Shaping a nanobody to a helical face of ribonuclease VapC

The site on ribonuclease VapC from Bacteroidota poses a mixed chemical problem: its helices and an adjoining loop place aliphatic and aromatic side chains beside glutamates. A binder has to cover the nonpolar surface while leaving the acidic groups access to water or hydrogen-bond partners. All structures and outcomes here come from computational prediction, with no affinity measured.

Target sequence: MSDERVLVDTNVLIHQINGDAAIEKLLQGKKVHISFITEVELLSFPGYTVEERAAVKAWLKEFVISDVNAGIKTIAIDLRSRYHLKLADAFVAATAAHWHIPLITQDKHFRKLKGEVELREV

Starting nanobody: QVQLQESGGGLVQAGGSLRLSCAASGNTSDILIMGWYRQAPGKEREFVAGIISGFTFYADSVKGRFTISRDNAKNTVYLQMNSLKPEDTAVYYCAAGTYGRPSFYWGQGTQVTVSS

Predicted complex (target, then binder):
């Protein structure tokens, strides 16, 4: 049980660091993955000082960051086309589908993907 | 909308200590990063210390003397300032960066004065 892999979206990660007890319990003992989309979103804030950007970078190394690959792109194209997903959502879902790991999310927009990705709604 | 309220500033002799507090209220669930900045008279505001998910980082000028910490249950960030020097004299501002916004929220500031 302590070696289960899960993918979190950006909002879940932010709420975890703010002490959301349900999220902390759900992620306890799990190997937490994030998409490259989450990495881009968290590092692209234009107001960071050098120290702040470096700190976010260092913090993100605590997670397994899944970069894009050809398989993920193929799945993202398919999901975006069939479900009319925003580009970022398509890559997040495709990452979870590609690696066969559950997506933990608070975003109700992913509900239409229940047949494509294992979802754990929080 | 996040509101930040600093406290704990004051006058202290060189070599002394102070502890600043910053209470966050409002939509605090989206806070990604919190930190402290300072501005001395006639100077630009400069970064002092920051915290994200328990990971702390510091400006070189305060490293080893200042410690930042966060109590998530109280939505409060602390700055423990030890071995204070006259050059630490400044107004200290609490700042919070939230996911999805291009700018930080700022407190009103608290004065720290270090006498020689």
């Amino acid at each position: 049980m302590s070696d289960e892999r899960v993918l979190v979206d950006t909002n879940v990660l932010i709420h975890q660091i703010n002490g959301d007890a349900a999220i902390e319990k759900l992620l306890q003992g799990k190997k937490v993955h994030i998409s490259f989309i989450t990495e881009v979103e968290l590092l692209s804030f234009p107001g960071y000082t050098v120290e702040e950007r470096a700190a976010v970078k260092a913090w993100l190394k605590e997670f397994v960051i899944s970069d894009v690959n050809a398989g993920i792109k193929t799945i993202a194209i398919d999901l975006r086309s069939r479900y009319h997903l925003k580009l970022a959502d398509a890559f997040v879902a495709a990452t979870a589908a590609h690696w066969h790991i559950p997506l933990i999310t608070q975003d109700k927009h992913f509900r239409k993907l229940k047949g494509e990705v294992e979802l754990r709604e929080v | 909308q996040v509101q930040l309220q600093e406290s704990g500033g004051g006058l202290v002799q060189a070599g002394g200590s102070l502890r600043l507090s910053c209470a966050a209220s409002g939509n605090t669930s989206d806070i990604l990063i919190m930190g402290w900045y300072r501005q001395a008279p006639g100077k630009e505001r400069e970064f002092v210390a920051g915290i994200i998910s328990g990971f702390t980082f510091y400006a070189d000028s305060v490293k080893g003397r200042f410690t930042i910490s966060r109590d998530n249950a109280k939505n409060t960030v602390y700055l423990q300032m030890n071995s204070l020097k006259p050059e630490d004299t400044a107004v200290y501002y609490c700042a919070a960066g939230t996911y999805g916004r291009p700018s930080f929220y700022w407190g009103q500031g608290t004065q720290v004065t270090v006498s020689s």

Numbering is sequential along each chain, without an antibody scheme. All mutations are in the nanobody, and target residues are marked as such. Each trial modifies, and is compared with, the template: the best design so far.

Trial 1 is p.Leu32Arg + p.Pro102Ile. Leu32 in CDR1 rests against target Ile14, Leu42 and Trp59, while Pro102 in CDR3 grazes the target loop from Phe45 to Gly47. The variant comes out far behind in the prediction and has no reliable pose. A charge in the nonpolar patch around position 32 is a likely cause, although neither mutation is tested alone.

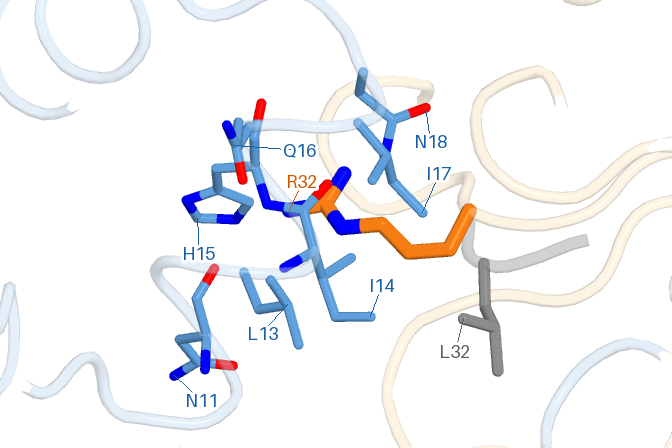
p.Leu32Arg overlaid on the template's pose near target Ile14 and His15, with the old side chain gray, the new one orange and target residues blue. Each close-up shows one of several predicted models, with close polar atoms joined by dashes; the discussion ignores those that don't recur across predictions.

Trial 2, p.Ser53Thr, adds a methyl group to a CDR2 residue touching target Ile17 and Trp59. Predicted binding is greatly reduced. Thr53 has the same partners, so the contacts do not explain the loss; the position may have little room for branching.

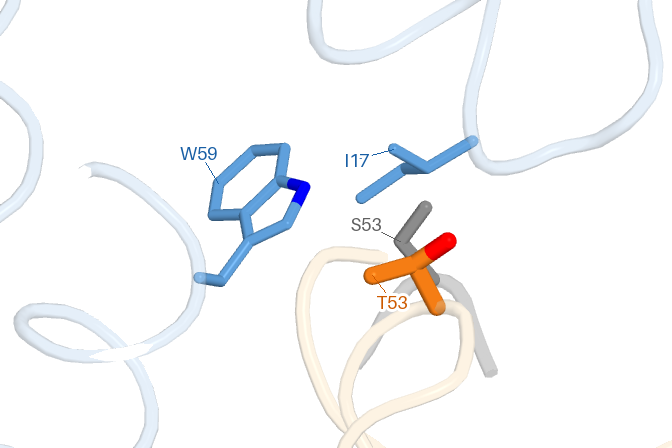
p.Ser53Thr beside target Ile17 and Trp59.

Trial 3 combines p.Ile52Trp + p.Arg101Phe. Ile52 in CDR2 leans on target Trp59, and Arg101 in CDR3 only brushes target Phe45. The pair is predicted to be severely damaging, and no dependable complex emerges. An indole may be too bulky at position 52, but Phe101 could also contribute.

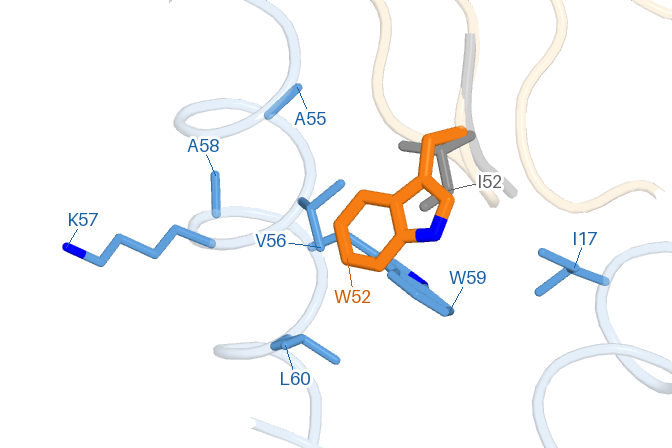
p.Ile52Trp overlaid on the template's pose near target Ala55, Val56 and Trp59.

In trial 4, p.Tyr99Phe removes the hydroxyl from a CDR3 residue that contacts target Thr10, Ile14 and Glu41 and hydrogen-bonds to that glutamate. Predicted binding is essentially unchanged, so the template stays. Phe99 loses the hydrogen bond but adds target Leu42, apparently an even exchange.

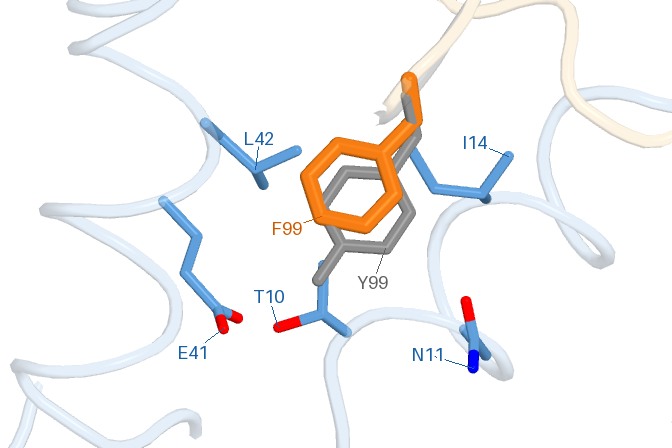
p.Tyr99Phe among target Thr10, Ile14, Glu41 and Leu42.

Trial 5 is p.Phe55Tyr + p.Tyr99Phe. Phe55 in CDR2 lies against target Ala55 and Ala58, and Tyr99 has the contacts just described. This variant comes out ahead in the prediction, and both mutations enter the template. Tyr55 contacts target Ala58, Trp59 and Glu62, hydrogen-bonding to the last, while Phe99 behaves as before. Since p.Tyr99Phe alone is neutral, the gain probably comes from giving target Glu62 a donor.

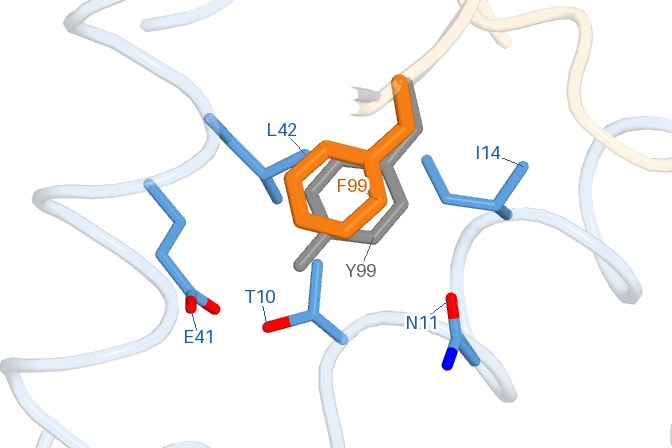
p.Tyr99Phe with target Thr10, Ile14, Glu41 and Leu42.

Trial 6 introduces p.Ile52Asp + p.Ser103Leu. Ile52 now touches target Ala55 and Trp59, whereas Ser103 in CDR3 skims target Phe45. The combination is predicted to impair binding sharply, leaving the pose uncertain. Burying a carboxylate against nonpolar surface is probably costly, though the share of Leu103 is unknown.

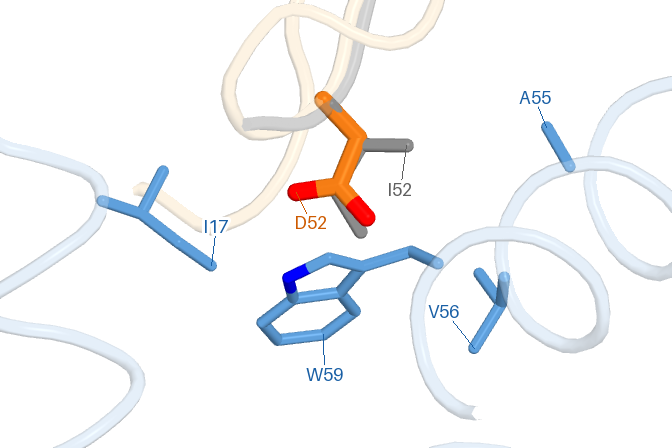
p.Ile52Asp overlaid on the template's pose near target Ile17, Ala55, Val56 and Trp59.

Trial 7 is p.Ile52Trp + p.Tyr55Asn + p.Phe104Arg. Ile52 and Tyr55 both touch target Trp59, Tyr55 also bonds to target Glu62, and Phe104 in CDR3 meets target Phe45 and Glu52. Predicted binding is much reduced, with no trustworthy placement. Trp52 is shared with trial 3, which supports a size limit there without proving one.

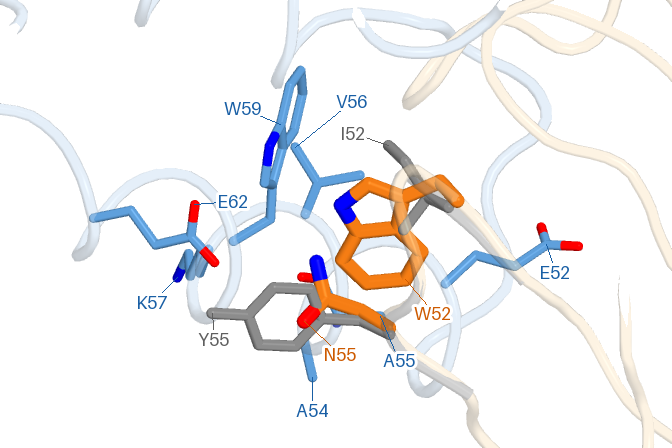
p.Ile52Trp + p.Tyr55Asn overlaid on the template's pose near target Ala55, Trp59 and Glu62.

In trial 8, p.Phe104Tyr adds a hydroxyl to the ring contacting target Phe45 and Glu52. The mutation is predicted to be tolerated without benefit and is not kept. Tyr104 retains both contacts and hydrogen-bonds to target Glu52, which may only repay the cost of displacing water.

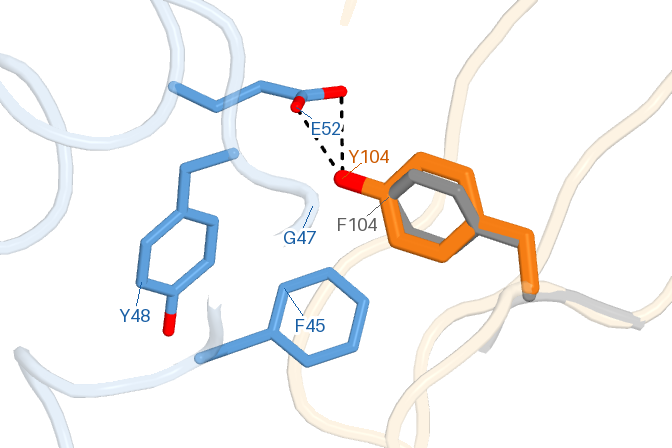
p.Phe104Tyr near target Phe45, Gly47, Tyr48 and Glu52.

Trial 9, p.Phe57Arg, replaces a CDR2 ring lying against target Glu51, Glu52 and Ala55. It is predicted to improve binding and joins the template. Arg57 contacts target Glu51, Ala54 and Ala55, while framework Tyr37 and Phe47 gain contact with target Thr49, and Phe47 also with target Glu52. Taking a nonpolar ring off this acidic patch may let the framework settle closer; the positive charge could help too.

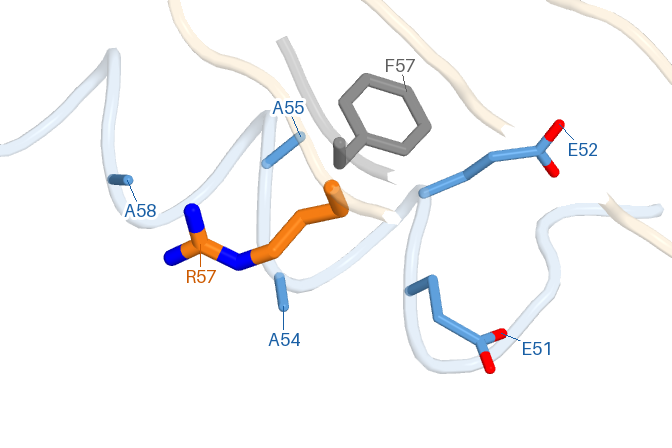
p.Phe57Arg beside target Glu51, Glu52, Ala54 and Ala55.

Trial 10 is p.Ile52Val + p.Gly97Ile + p.Phe104Tyr. In this template, Ile52 touches target Ile17, Ala55, Val56 and Trp59, Gly97 in CDR3 has no consistent partner, and Phe104 only grazes target Gly47 and Glu52. The set is predicted to be advantageous, and all three mutations are carried forward. Val52 keeps target Ala55 and Trp59, and Ile97 reaches target Phe45 and Tyr48. Tyr104 meets target Phe45 and hydrogen-bonds to target Glu52 and the Gly47 backbone. Nanobody Ile33 also gains target Tyr48 and Val56, and Ser103 closes on target Phe45. Fuller coverage of the aromatic loop plausibly explains the gain, but no single mutation can be credited.

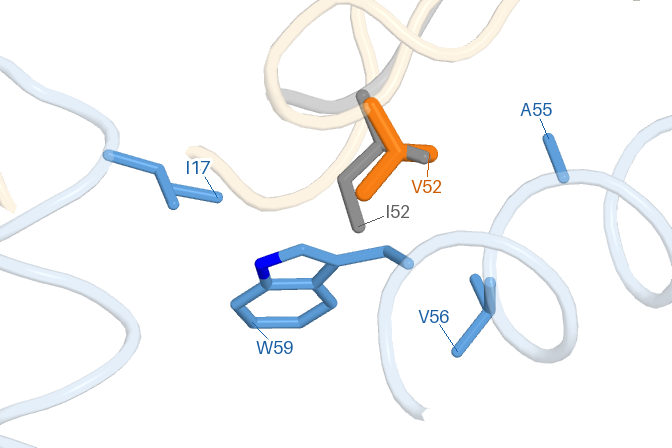
p.Ile52Val near target Ile17, Ala55, Val56 and Trp59.

Trial 11, p.Ser103Asp, puts a charge on a residue resting against target Phe45. Predicted binding stays about level, and the template is retained. Asp103 has only a glancing contact with that ring, but Pro102 now lies against it and may compensate.

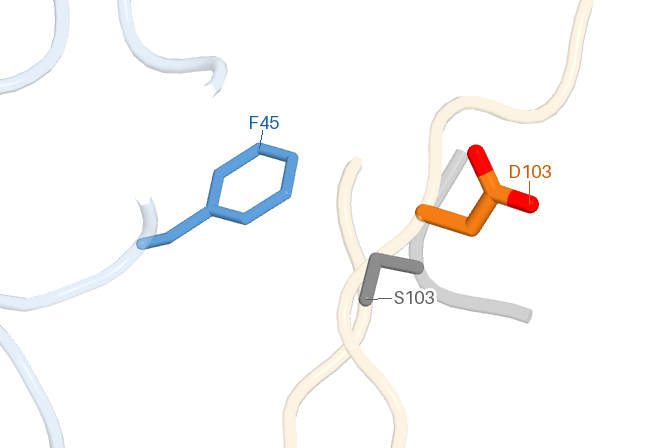
p.Ser103Asp beside target Phe45.

Trial 12 combines p.Ile31Thr + p.Val52Ile + p.Phe99Arg. The backbone of Ile31 in CDR1 hydrogen-bonds to target Asn18, Val52 touches target Ala55 and Trp59, and Phe99 sits among target Thr10, Ile14, Glu41 and Leu42. The variant falls far behind in the prediction, without a credible pose. Earlier templates accommodate Ile52, and threonine can offer the same backbone bond, so suspicion falls mainly on Arg99 in partly nonpolar surroundings, despite the nearby glutamate.

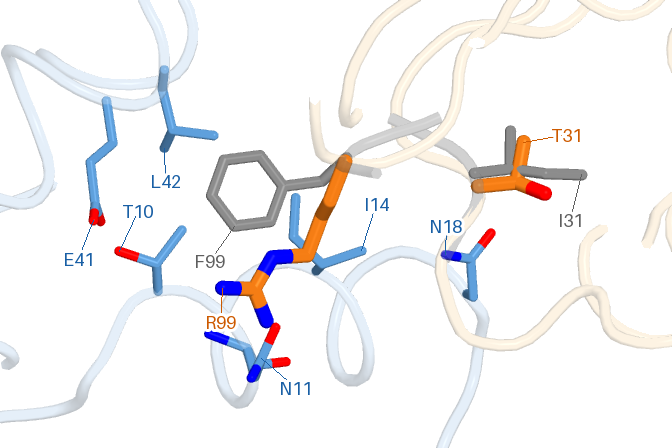
p.Phe99Arg + p.Ile31Thr overlaid on the template's pose near target Ile14, Asn18, Glu41 and Leu42.

Trial 13 is p.Tyr55Asn + p.Arg57Gly + p.Ser103Gly. Tyr55 bonds to target Glu62, Arg57 lies along target Glu51, Ala54 and Ala55, and Ser103 touches target Phe45. Predicted binding is roughly unchanged, and none is adopted. Asn55 preserves the bond to target Glu62 and contacts target Ala55, Ala58 and Trp59. Both glycines make only faint contact, while Pro102 picks up target Phe45. This suggests that a donor matters more than a ring at position 55, and that losing Phe57 may count for more than gaining arginine.

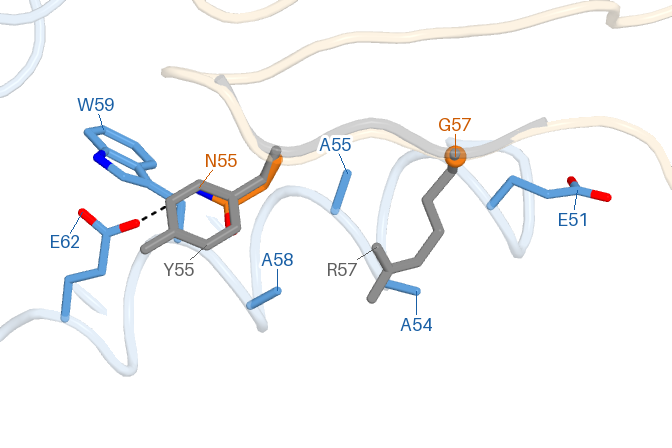
p.Tyr55Asn + p.Arg57Gly along target Glu51, Ala55, Trp59 and Glu62.

Trial 14 introduces p.Ser53Trp + p.Phe99Tyr + p.Tyr104Val. Ser53 touches target Ile17 and Trp59, Phe99 occupies the patch around target Ile14, and Tyr104 engages target Phe45, Gly47 and Glu52. The combination is predicted to be highly damaging, and its placement is unresolved. Tyr99 matches phenylalanine in trial 4, so crowding at position 53 or loss of the Tyr104 contacts is the likelier cause.

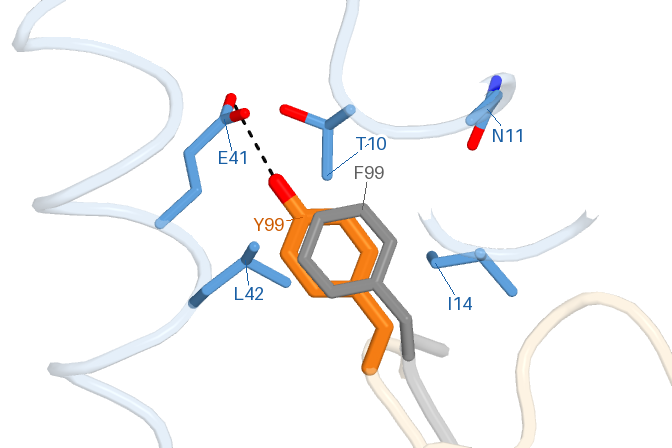
p.Phe99Tyr overlaid on the template's pose near target Thr10, Ile14, Glu41 and Leu42.

In trial 15, p.Phe99Leu replaces the ring contacting target Thr10, Ile14, Glu41 and Leu42. The mutation is predicted to be tolerated, with no gain, and the template stands. Leu99 keeps only target Ile14, which Leu32 no longer touches, while nanobody Ser29 and Asn72 gain contact with target His15 and Asn18, respectively. A small shift may offset the lost packing.

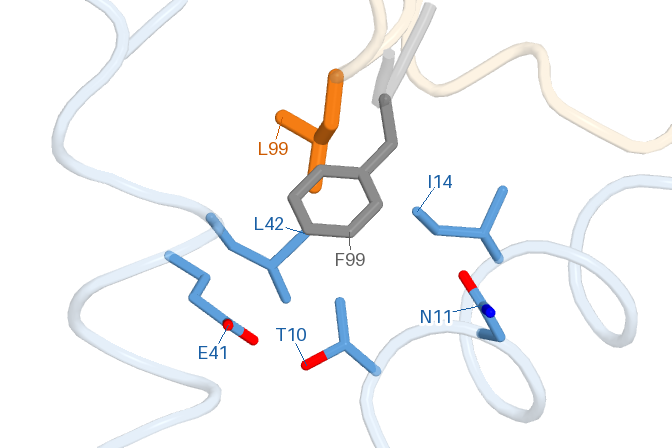
p.Phe99Leu among target Thr10, Ile14, Glu41 and Leu42.

Trial 16, p.Tyr58Asp, alters a CDR2 residue that just brushes target Glu51. The variant comes out about even in the prediction and is not kept. Asp58 is equally peripheral, which probably explains why its charge matters little.

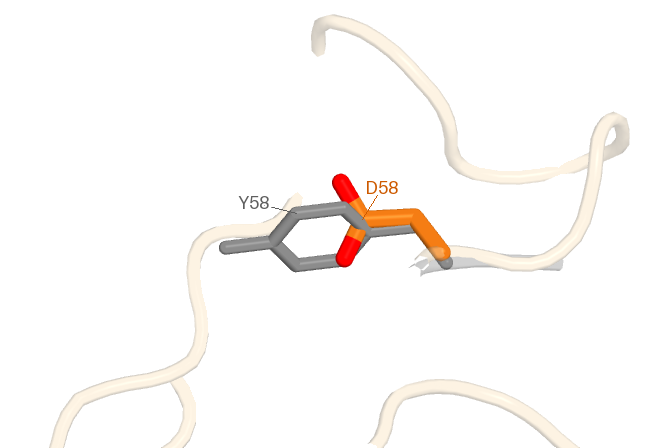
p.Tyr58Asp, with no target residue close enough to be drawn.

The best design overall is the template from trial 10, carrying p.Ile52Val + p.Phe55Tyr + p.Phe57Arg + p.Gly97Ile + p.Tyr99Phe + p.Phe104Tyr. It comes out far ahead of the starting nanobody in the prediction, with a confidently modelled interface.

Final nanobody: QVQLQESGGGLVQAGGSLRLSCAASGNTSDILIMGWYRQAPGKEREFVAGIVSGYTRYADSVKGRFTISRDNAKNTVYLQMNSLKPEDTAVYYCAAITFGRPSYYWGQGTQVTVSS

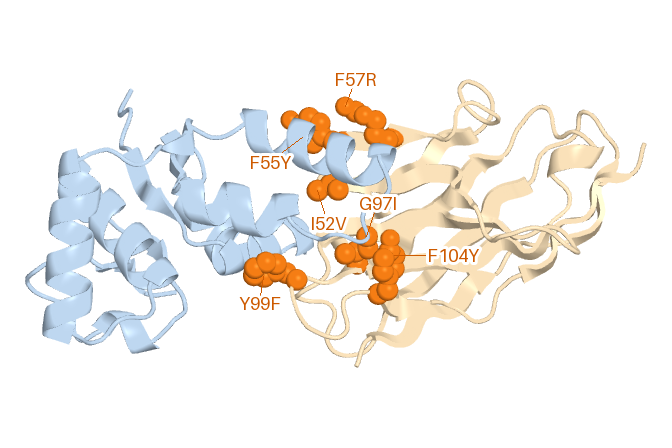
The whole final complex, with the target pale blue, the nanobody pale orange and side chains that differ from the start as orange spheres.

The predictions favor nonpolar nanobody side chains over the target's hydrophobic surface: leucine at 32, valine or isoleucine at 52, and phenylalanine, tyrosine or leucine at 99, together with a small serine at 53. Ile97 and Tyr104, adopted alongside Val52, cover the target loop from Phe45 to Tyr48. At the acidic edge, the predictions favor a donor at 55 for target Glu62 and arginine over phenylalanine at 57, where glycine is also tolerated in combination. Hydrogen bonds from CDR1 and framework Tyr37, Arg70 and Asn72 to target His15, Ile17, Asn18 and Glu52 complete the modelled interface, while nanobody positions 58 and 103 accept aspartate. The changes to avoid are threonine at 53 and, on weaker evidence from combined mutations, tryptophan at 52 or 53 and charge at 32, 52 or 99.